Nanobody changes against a bacterial RelE/StbE family toxin

The target was a bacterial addiction module toxin of the RelE/StbE family.

Target sequence: MLEIELKKKFTKDLKKYILNQKIELEVFDLVVENLRNQIPLDKRFKDHALSGTYKGCRECHIKPDVLLVYRVKDNVLTLVRLGSHSELF

Starting nanobody: EVQLVESGGGLVKPGGSLRLSCAASGFMFSSADKFWFRQAPGKEREFVSAIDPDGDQHYADSVKGRFTISRDNAKNSLYLQMNSLRAEDTAVYYCVTEDRTRSLFKFYWGQGTLVTVSS

Computed backbone of the complex, before any changes:
């Protein structure tokens, strides 16, 4: 099970999405739990590597336009950002 | 172990009021974000209200002016005062908190309490 690190920007992103009713917490928890245990995500989450600004990170889709940007390195799962494609890219 | 136990649900007529309670244990209650969510039949769970550690209150647009969130840190209890209830408020109401420890980050949900608003 990976250790977890939360970036400050991620924490603010998540709270904004909860308060604005833009995220399903059950789905979010499922995705993070799978990532912590290094269990492959279901294909519906469209998990893939990123380049450019987020080189070294991956993204997955909590829902079609709610993206989780994360990194796994040195036994740490880092949650970097949460948002729509236009907000993050 | 995180435990959240909701109570106070029931059957009420439109225009009526109910007060929900959530007894909490197993985490740092005063320093946690605390939430009410609800789930109507056939629908996804939706945000209702939140209270921050500093006491800042947040509400879904559908409940603003009718619902009031509060907490009592000495009793480890979260409350939702629901006034002017409508049929669309019929749902199972959940108390929710998050654990941000290094070893575990997830949201904890109570088992829920049913609110039915019906003539």
């Amino acid at each position: 099970m990976l250790e977890i690190e939360l970036k400050k920007k991620f924490t603010k992103d998540l709270k904004k999405y909860i308060l604005n009713q833009k995220i399903e917490l059950e789905v979010f928890d499922l995705v993070v739990e799978n990532l912590r245990n290094q269990i492959p995500l279901d294909k519906r989450f469209k998990d893939h590597a990123l380049s450019g600004t987020y080189k070294g990170c991956r993204e997955c889709h909590i829902k079609p336009d709610v993206l989780l940007v994360y990194r796994v390195k040195d036994n740490v799962l880092t949650l970097v950002r949460l948002g729509s494609h236009s907000e993050l890219f | 172990e995180v435990q959240l136990v909701e109570s106070g649900g029931g059957l009420v007529k439109p225009g009526g009021s109910l007060r929900l309670s959530c007894a909490a244990s197993g985490f740092m209650f005063s320093s946690a974000d605390k939430f009410w969510f609800r789930q109507a039949p056939g629908k996804e769970r939706e945000f209702v209200s939140a209270i921050d550690p500093d006491g800042d209150q947040h509400y879904a647009d559908s409940v603003k002016g009718r619902f009031t969130i509060s907490r009592d840190n000495a009793k480890n209890s979260l409350y939702l005062q629901m006034n002017s209830l409508r049929a669309e408020d019929t749902a199972v109401y959940y108390c929710v908190t998050e654990d941000r420890t290094r070893s575990l980050f997830k949201f904890y949900w109570g088992q829920g309490t049913l609110v039915t608003v019906s003539s």

The structures and binding outcomes here were all computed, with no affinity measurements behind them.

Candidate 1. L104E+K106R raised predicted affinity. In the binder's CDR3, L104 had only grazed target R36, whereas E104 formed a salt bridge with it. Position 106 stayed in marginal contact with target D29. The new charge pair was a plausible cause, though neither change was tested alone. Both entered the parent sequence.

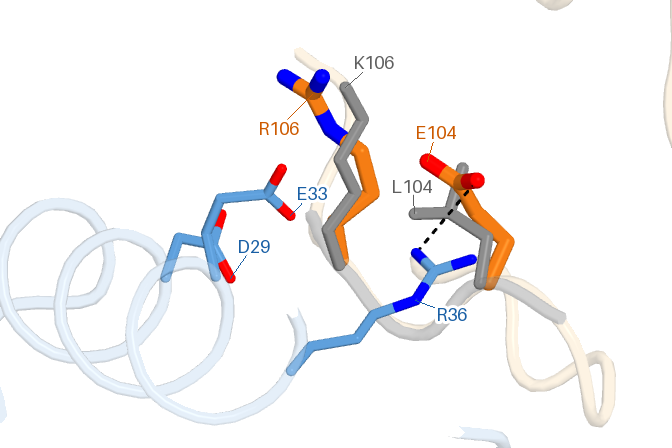
L104E+K106R near target D29, E33 and R36, with old side chains in gray, new ones in orange and target residues in blue. Only one of the repeated predictions is pictured each time, with dashes for its possible hydrogen bonds; the text goes by what most predictions agree on, which may be fewer bonds.

Candidate 2. With R100I+R106Y, the modelled interaction became much weaker. Binder R100 had rested against target L6, but neither new CDR3 residue held a steady contact. Binder F107 also lost its packing and backbone hydrogen bond with target D29, suggesting that the disturbance spread along the loop.

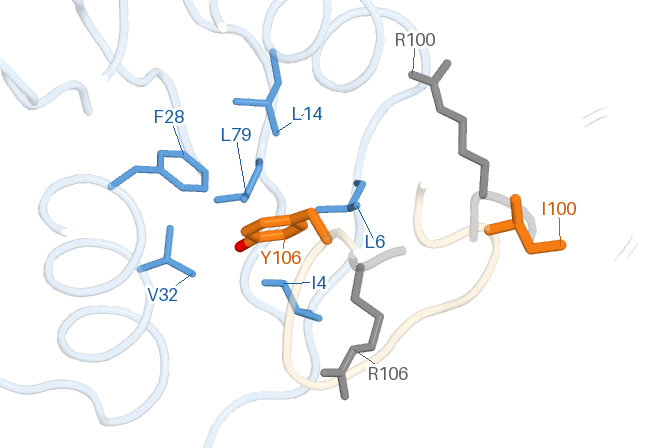
R100I+R106Y, with the old binder laid onto the new pose, near target I4, L6, L14, F28, V32 and L79.

Candidate 3. R100A+F105L was predicted to weaken binding greatly. Binder F105 had nestled among target I4, L6, F10, L14, F28 and L79. Leucine kept none of those contacts, perhaps being too small to span this hydrophobic patch, and A100 lost target L6. The backbone hydrogen bonds from binder S103 and F107 to target R36 and D29 also disappeared.

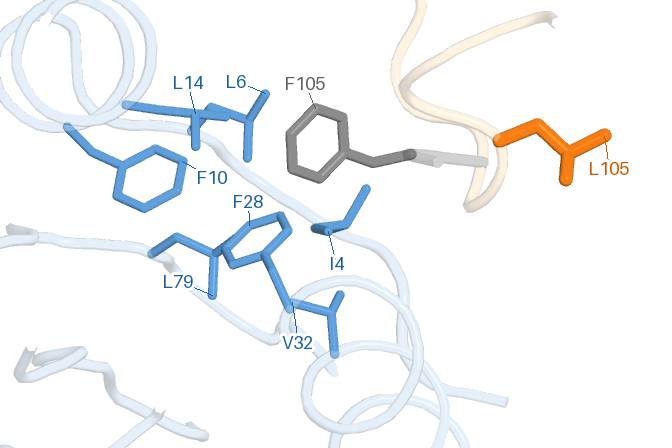
F105L among target I4, L6, F10, L14, F28, V32 and L79.

Candidate 4. After H58W+F107K, predicted affinity fell sharply. H58 in CDR2 had touched target L19, while F107 in CDR3 had covered target L14, I18, L25, F28 and D29. The variant could not be placed reliably. Lysine's charge may have suited that largely nonpolar surface poorly, but the bulky tryptophan could also have contributed.

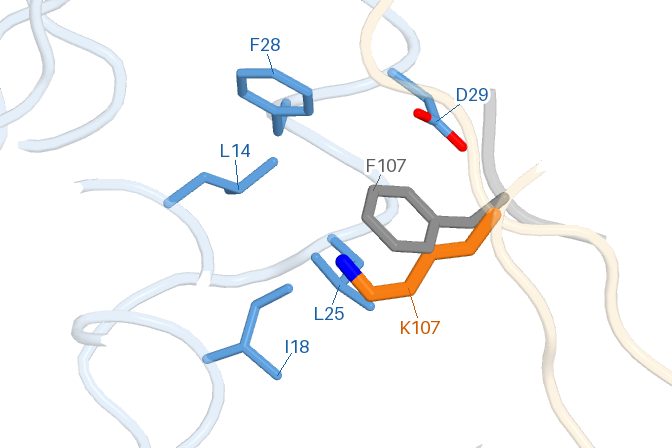
F107K laid onto the earlier pose, beside target L14, I18, L25, F28 and D29.

Candidate 5. F35V+S103R made the modelled interaction far weaker. In CDR1, the shorter valine lost F35's packing against target I18, and binder D33 lost its salt bridge to target K15. In CDR3, R103 merely brushed target R36, where serine had made a backbone hydrogen bond. Either change could have been responsible.

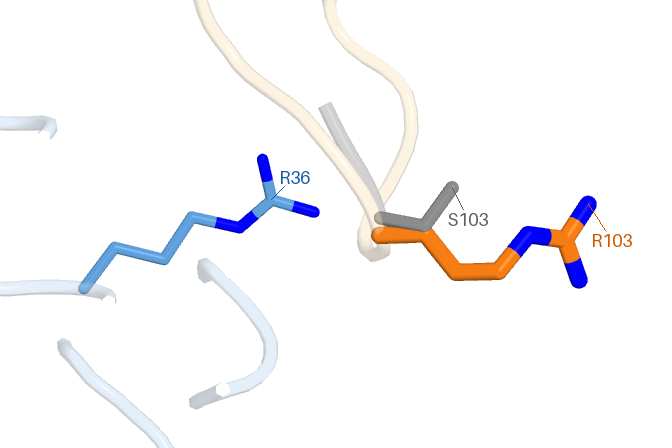
S103R beside target R36.

Candidate 6. D52W was predicted to strengthen binding. This CDR2 position traded a salt bridge with target K15 for packing against target K15 and L19. A broad ring lying against leucine and the hydrocarbon part of lysine may have been worth more than the charge pair. W52 joined the parent sequence.

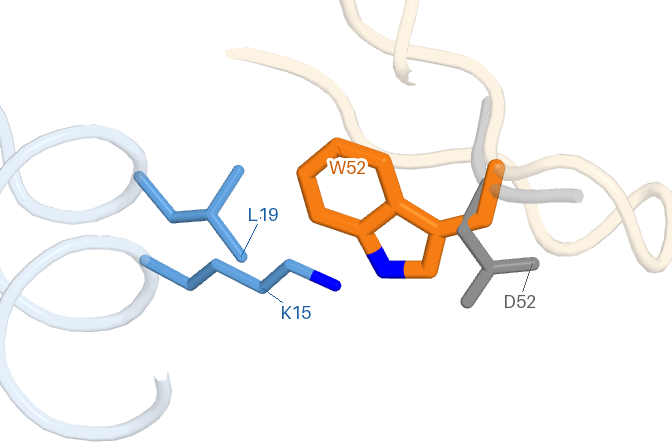
D52W next to target K15 and L19.

Candidate 7. H58D caused a large drop in predicted affinity. Binder H58 had leaned on target L19, and with aspartate no trustworthy pose emerged. This single change showed that the position mattered, probably because a short, charged side chain was a poor partner for leucine.

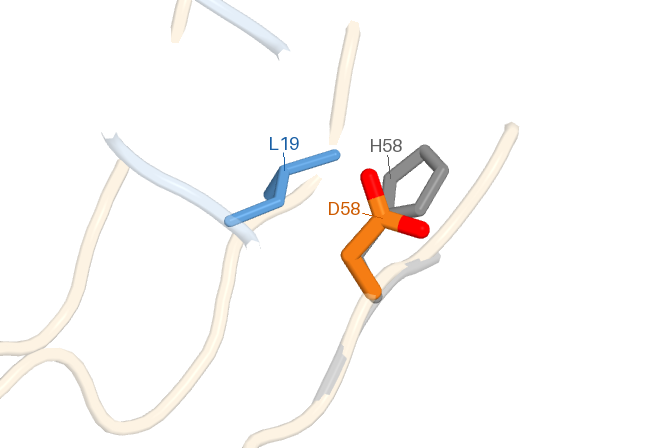
H58D superimposed on the earlier pose, with target L19.

Candidate 8. M28I left predicted affinity about the same. Neither residue at this CDR1 position made lasting contact with the target, and the parent sequence kept methionine.

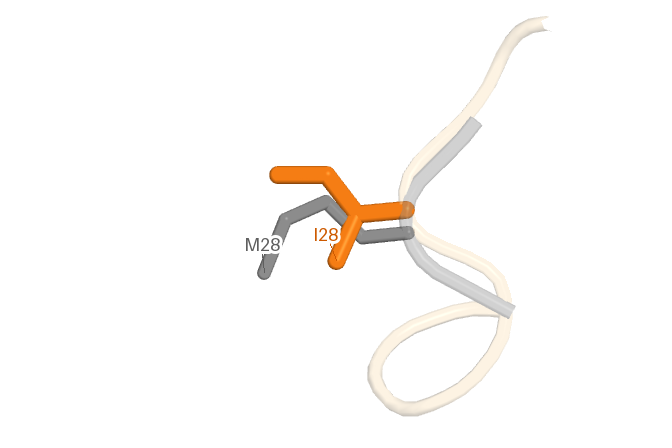
M28I, with no target residue close enough to draw.

Candidate 9. Under H58D+F105L, the modelled interaction weakened greatly. The pair removed the binder rings that had met target L19 and the hydrophobic patch around target F10, and the resulting pose was uncertain. Since H58D had been very costly alone, this said little about F105L.

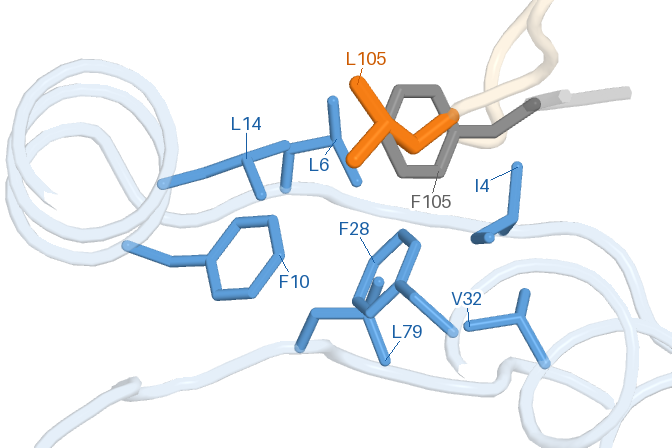
F105L laid onto the earlier pose, among target I4, L6, F10, L14, F28, V32 and L79.

Candidate 10. S103L+F107V lowered predicted affinity steeply. In the parent sequence, these CDR3 positions made backbone hydrogen bonds to target R36 and D29, and the ring lay across the target's helices. Branched aliphatic side chains may have fitted poorly, but there was no dependable structure to check this against.

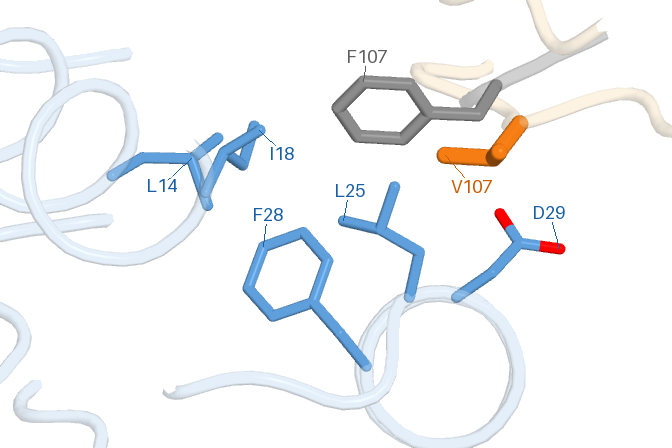
F107V near target L14, I18, L25, F28 and D29.

Candidate 11. With Q57T+F107H, the modelled interaction got stronger. Binder H107 gave up phenylalanine's contacts with target L14, I18 and F28, but retained those with L25 and D29. It kept the backbone hydrogen bond to target D29 and added another hydrogen bond to that residue, which may have repaid the lost packing. Position 57 in CDR2 had no steady contact before or after, though an indirect effect remained possible. Both changes were carried forward.

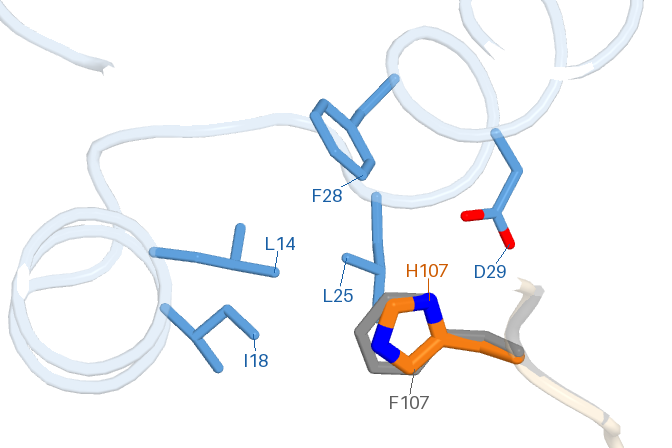
F107H near target L14, I18, L25, F28 and D29.

Candidate 12. H58L+S103Y was predicted to weaken binding severely. It replaced the binder histidine facing target L19 and put a large ring at the position bonded to target R36. No credible pose resulted, so the contacts could not show which change did the harm.

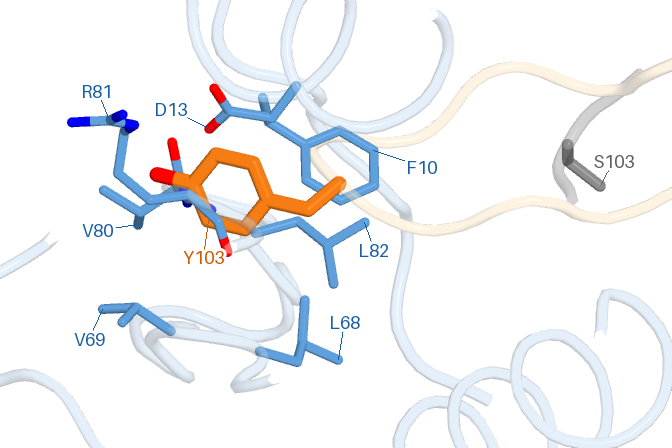
S103Y overlaid on the earlier pose, with target F10, D13, L68, V69, V80, R81 and L82.

Candidate 13. S103R+H107L sent predicted affinity far down. Again the binder could not be positioned with confidence. Leucine's side chain could not hydrogen bond to target D29 as histidine's could, which offered one explanation, although the arginine had arrived with it.

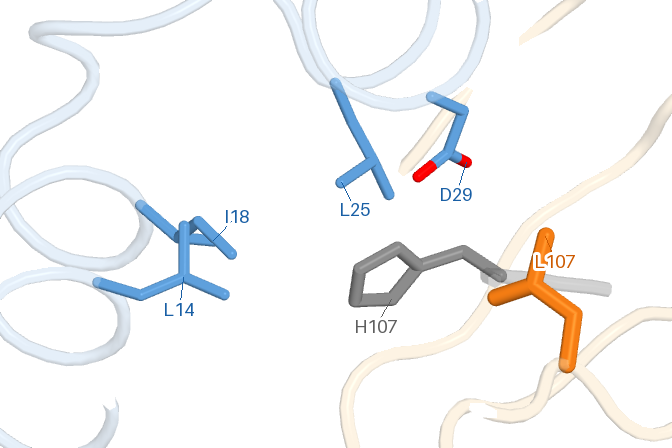
H107L beside target L14, I18, L25 and D29.

Candidate 14. S103R alone left the modelled interaction essentially unchanged. Binder R103 preserved the backbone hydrogen bond to target R36 and added a salt bridge to target E3, without evident benefit. This pointed to H107L as the problem in candidate 13 and, less firmly because the parent sequence differed, to F35V in candidate 5. Serine stayed.

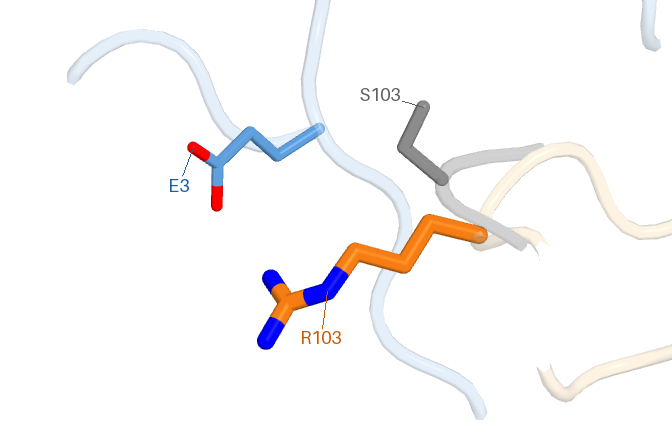
S103R with target E3.

Candidate 15. For S103R+H107F, predicted affinity fell. Binder F107 recovered its packing against target L14, I18 and F28 but lacked the extra hydrogen bond to D29, while binder R103 only skimmed target E3, I4 and R36. Candidate 14 differed only at position 107, so the comparison favored histidine over the more extensively packed phenylalanine.

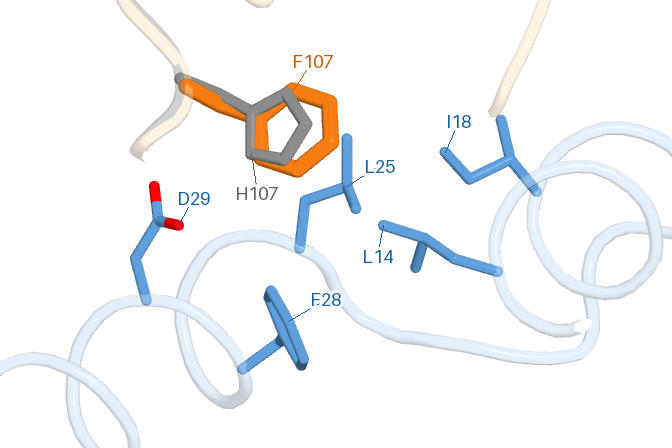
H107F among target L14, I18, L25, F28 and D29.

Candidate 16. W52L+H107Y produced a much weaker modelled interaction. Binder L52 lost tryptophan's contacts with target K15 and L19, and Y107 met target L14 and I18 instead of L25 and D29. The pose shifted, with binder R100 losing target L6, S103 its bond to target R36, and F105 its contact with target F10. The effects of the two changes could not be separated.

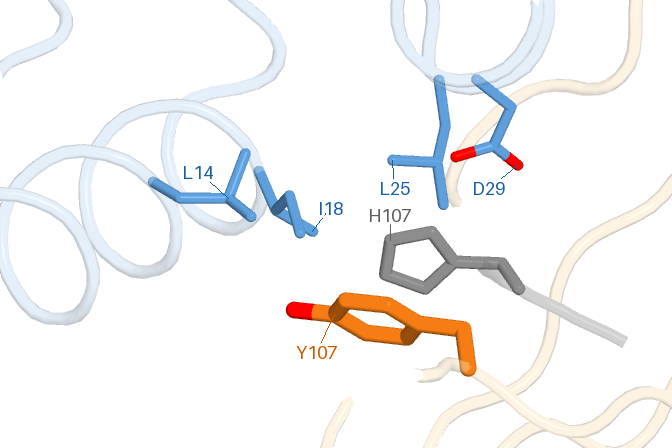
H107Y near target L14, I18, L25 and D29.

Candidate 17. W52D+D99V was predicted to strengthen binding. The restored binder D52 made only glancing contact with target K15, and position 99 in CDR3 had no steady target contact either way. Framework F47 regained a backbone hydrogen bond to target Q21. These contacts did not readily explain the result, since tryptophan had beaten aspartate earlier. Valine may have influenced the loop's shape, but it was never tested alone. Both changes were kept.

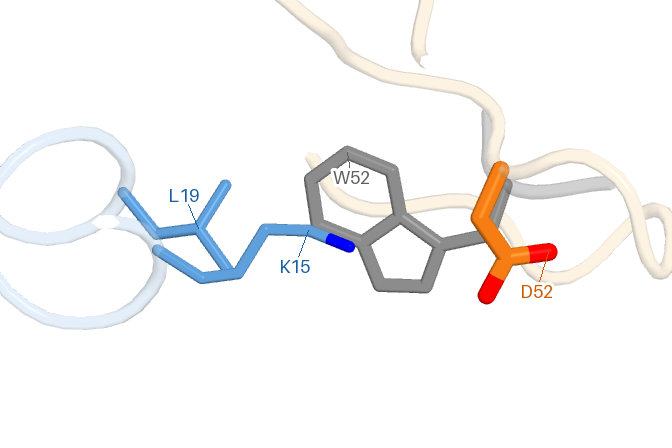
W52D beside target K15 and L19.

Candidate 17 was the best design overall, with a confidently modelled interface and far higher predicted affinity than the start. Its net changes were Q57T+D99V+L104E+K106R+F107H.

Final sequence: EVQLVESGGGLVKPGGSLRLSCAASGFMFSSADKFWFRQAPGKEREFVSAIDPDGDTHYADSVKGRFTISRDNAKNSLYLQMNSLRAEDTAVYYCVTEVRTRSEFRHYWGQGTLVTVSS

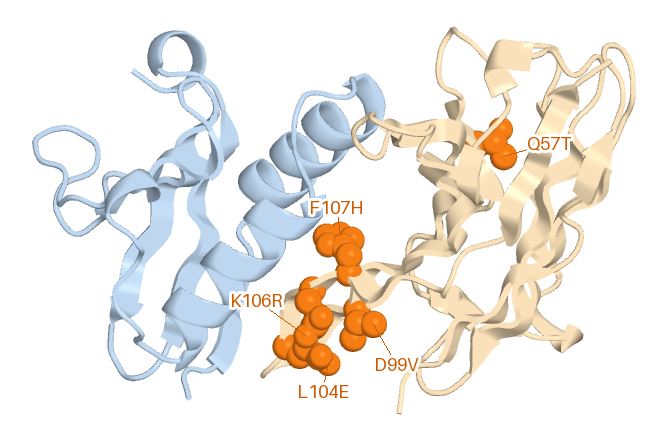
The final complex, with the target in pale blue, the binder in pale orange and side chains that differ from the start as orange spheres.

The predictions favored a binder whose CDR3 combined hydrophobic packing with well-placed hydrogen bonds. Aromatic F105 occupied the patch around target F10 and F28, the long R100 side chain lay against target L6, and R102 and S103 made backbone hydrogen bonds to target I4 and R36. At binder position 107, histidine was preferred, probably as a compact ring able to hydrogen bond to target D29. Acidic E104 came in with a predicted gain, although its salt bridge was not among the final contacts.

Outside CDR3, the favored design kept rings at F35 and H58 against target I18 and L19, supported by framework F47 on target L19 and by F37 and W109 on target L25. Binder D33 and R45 supplied opposite charges to target K15 and E26. The predictions argued most directly against aspartate at binder position 58 and leucine or phenylalanine in place of H107. They also discouraged shrinking binder F35, R100 or F105, though that evidence came only from paired changes.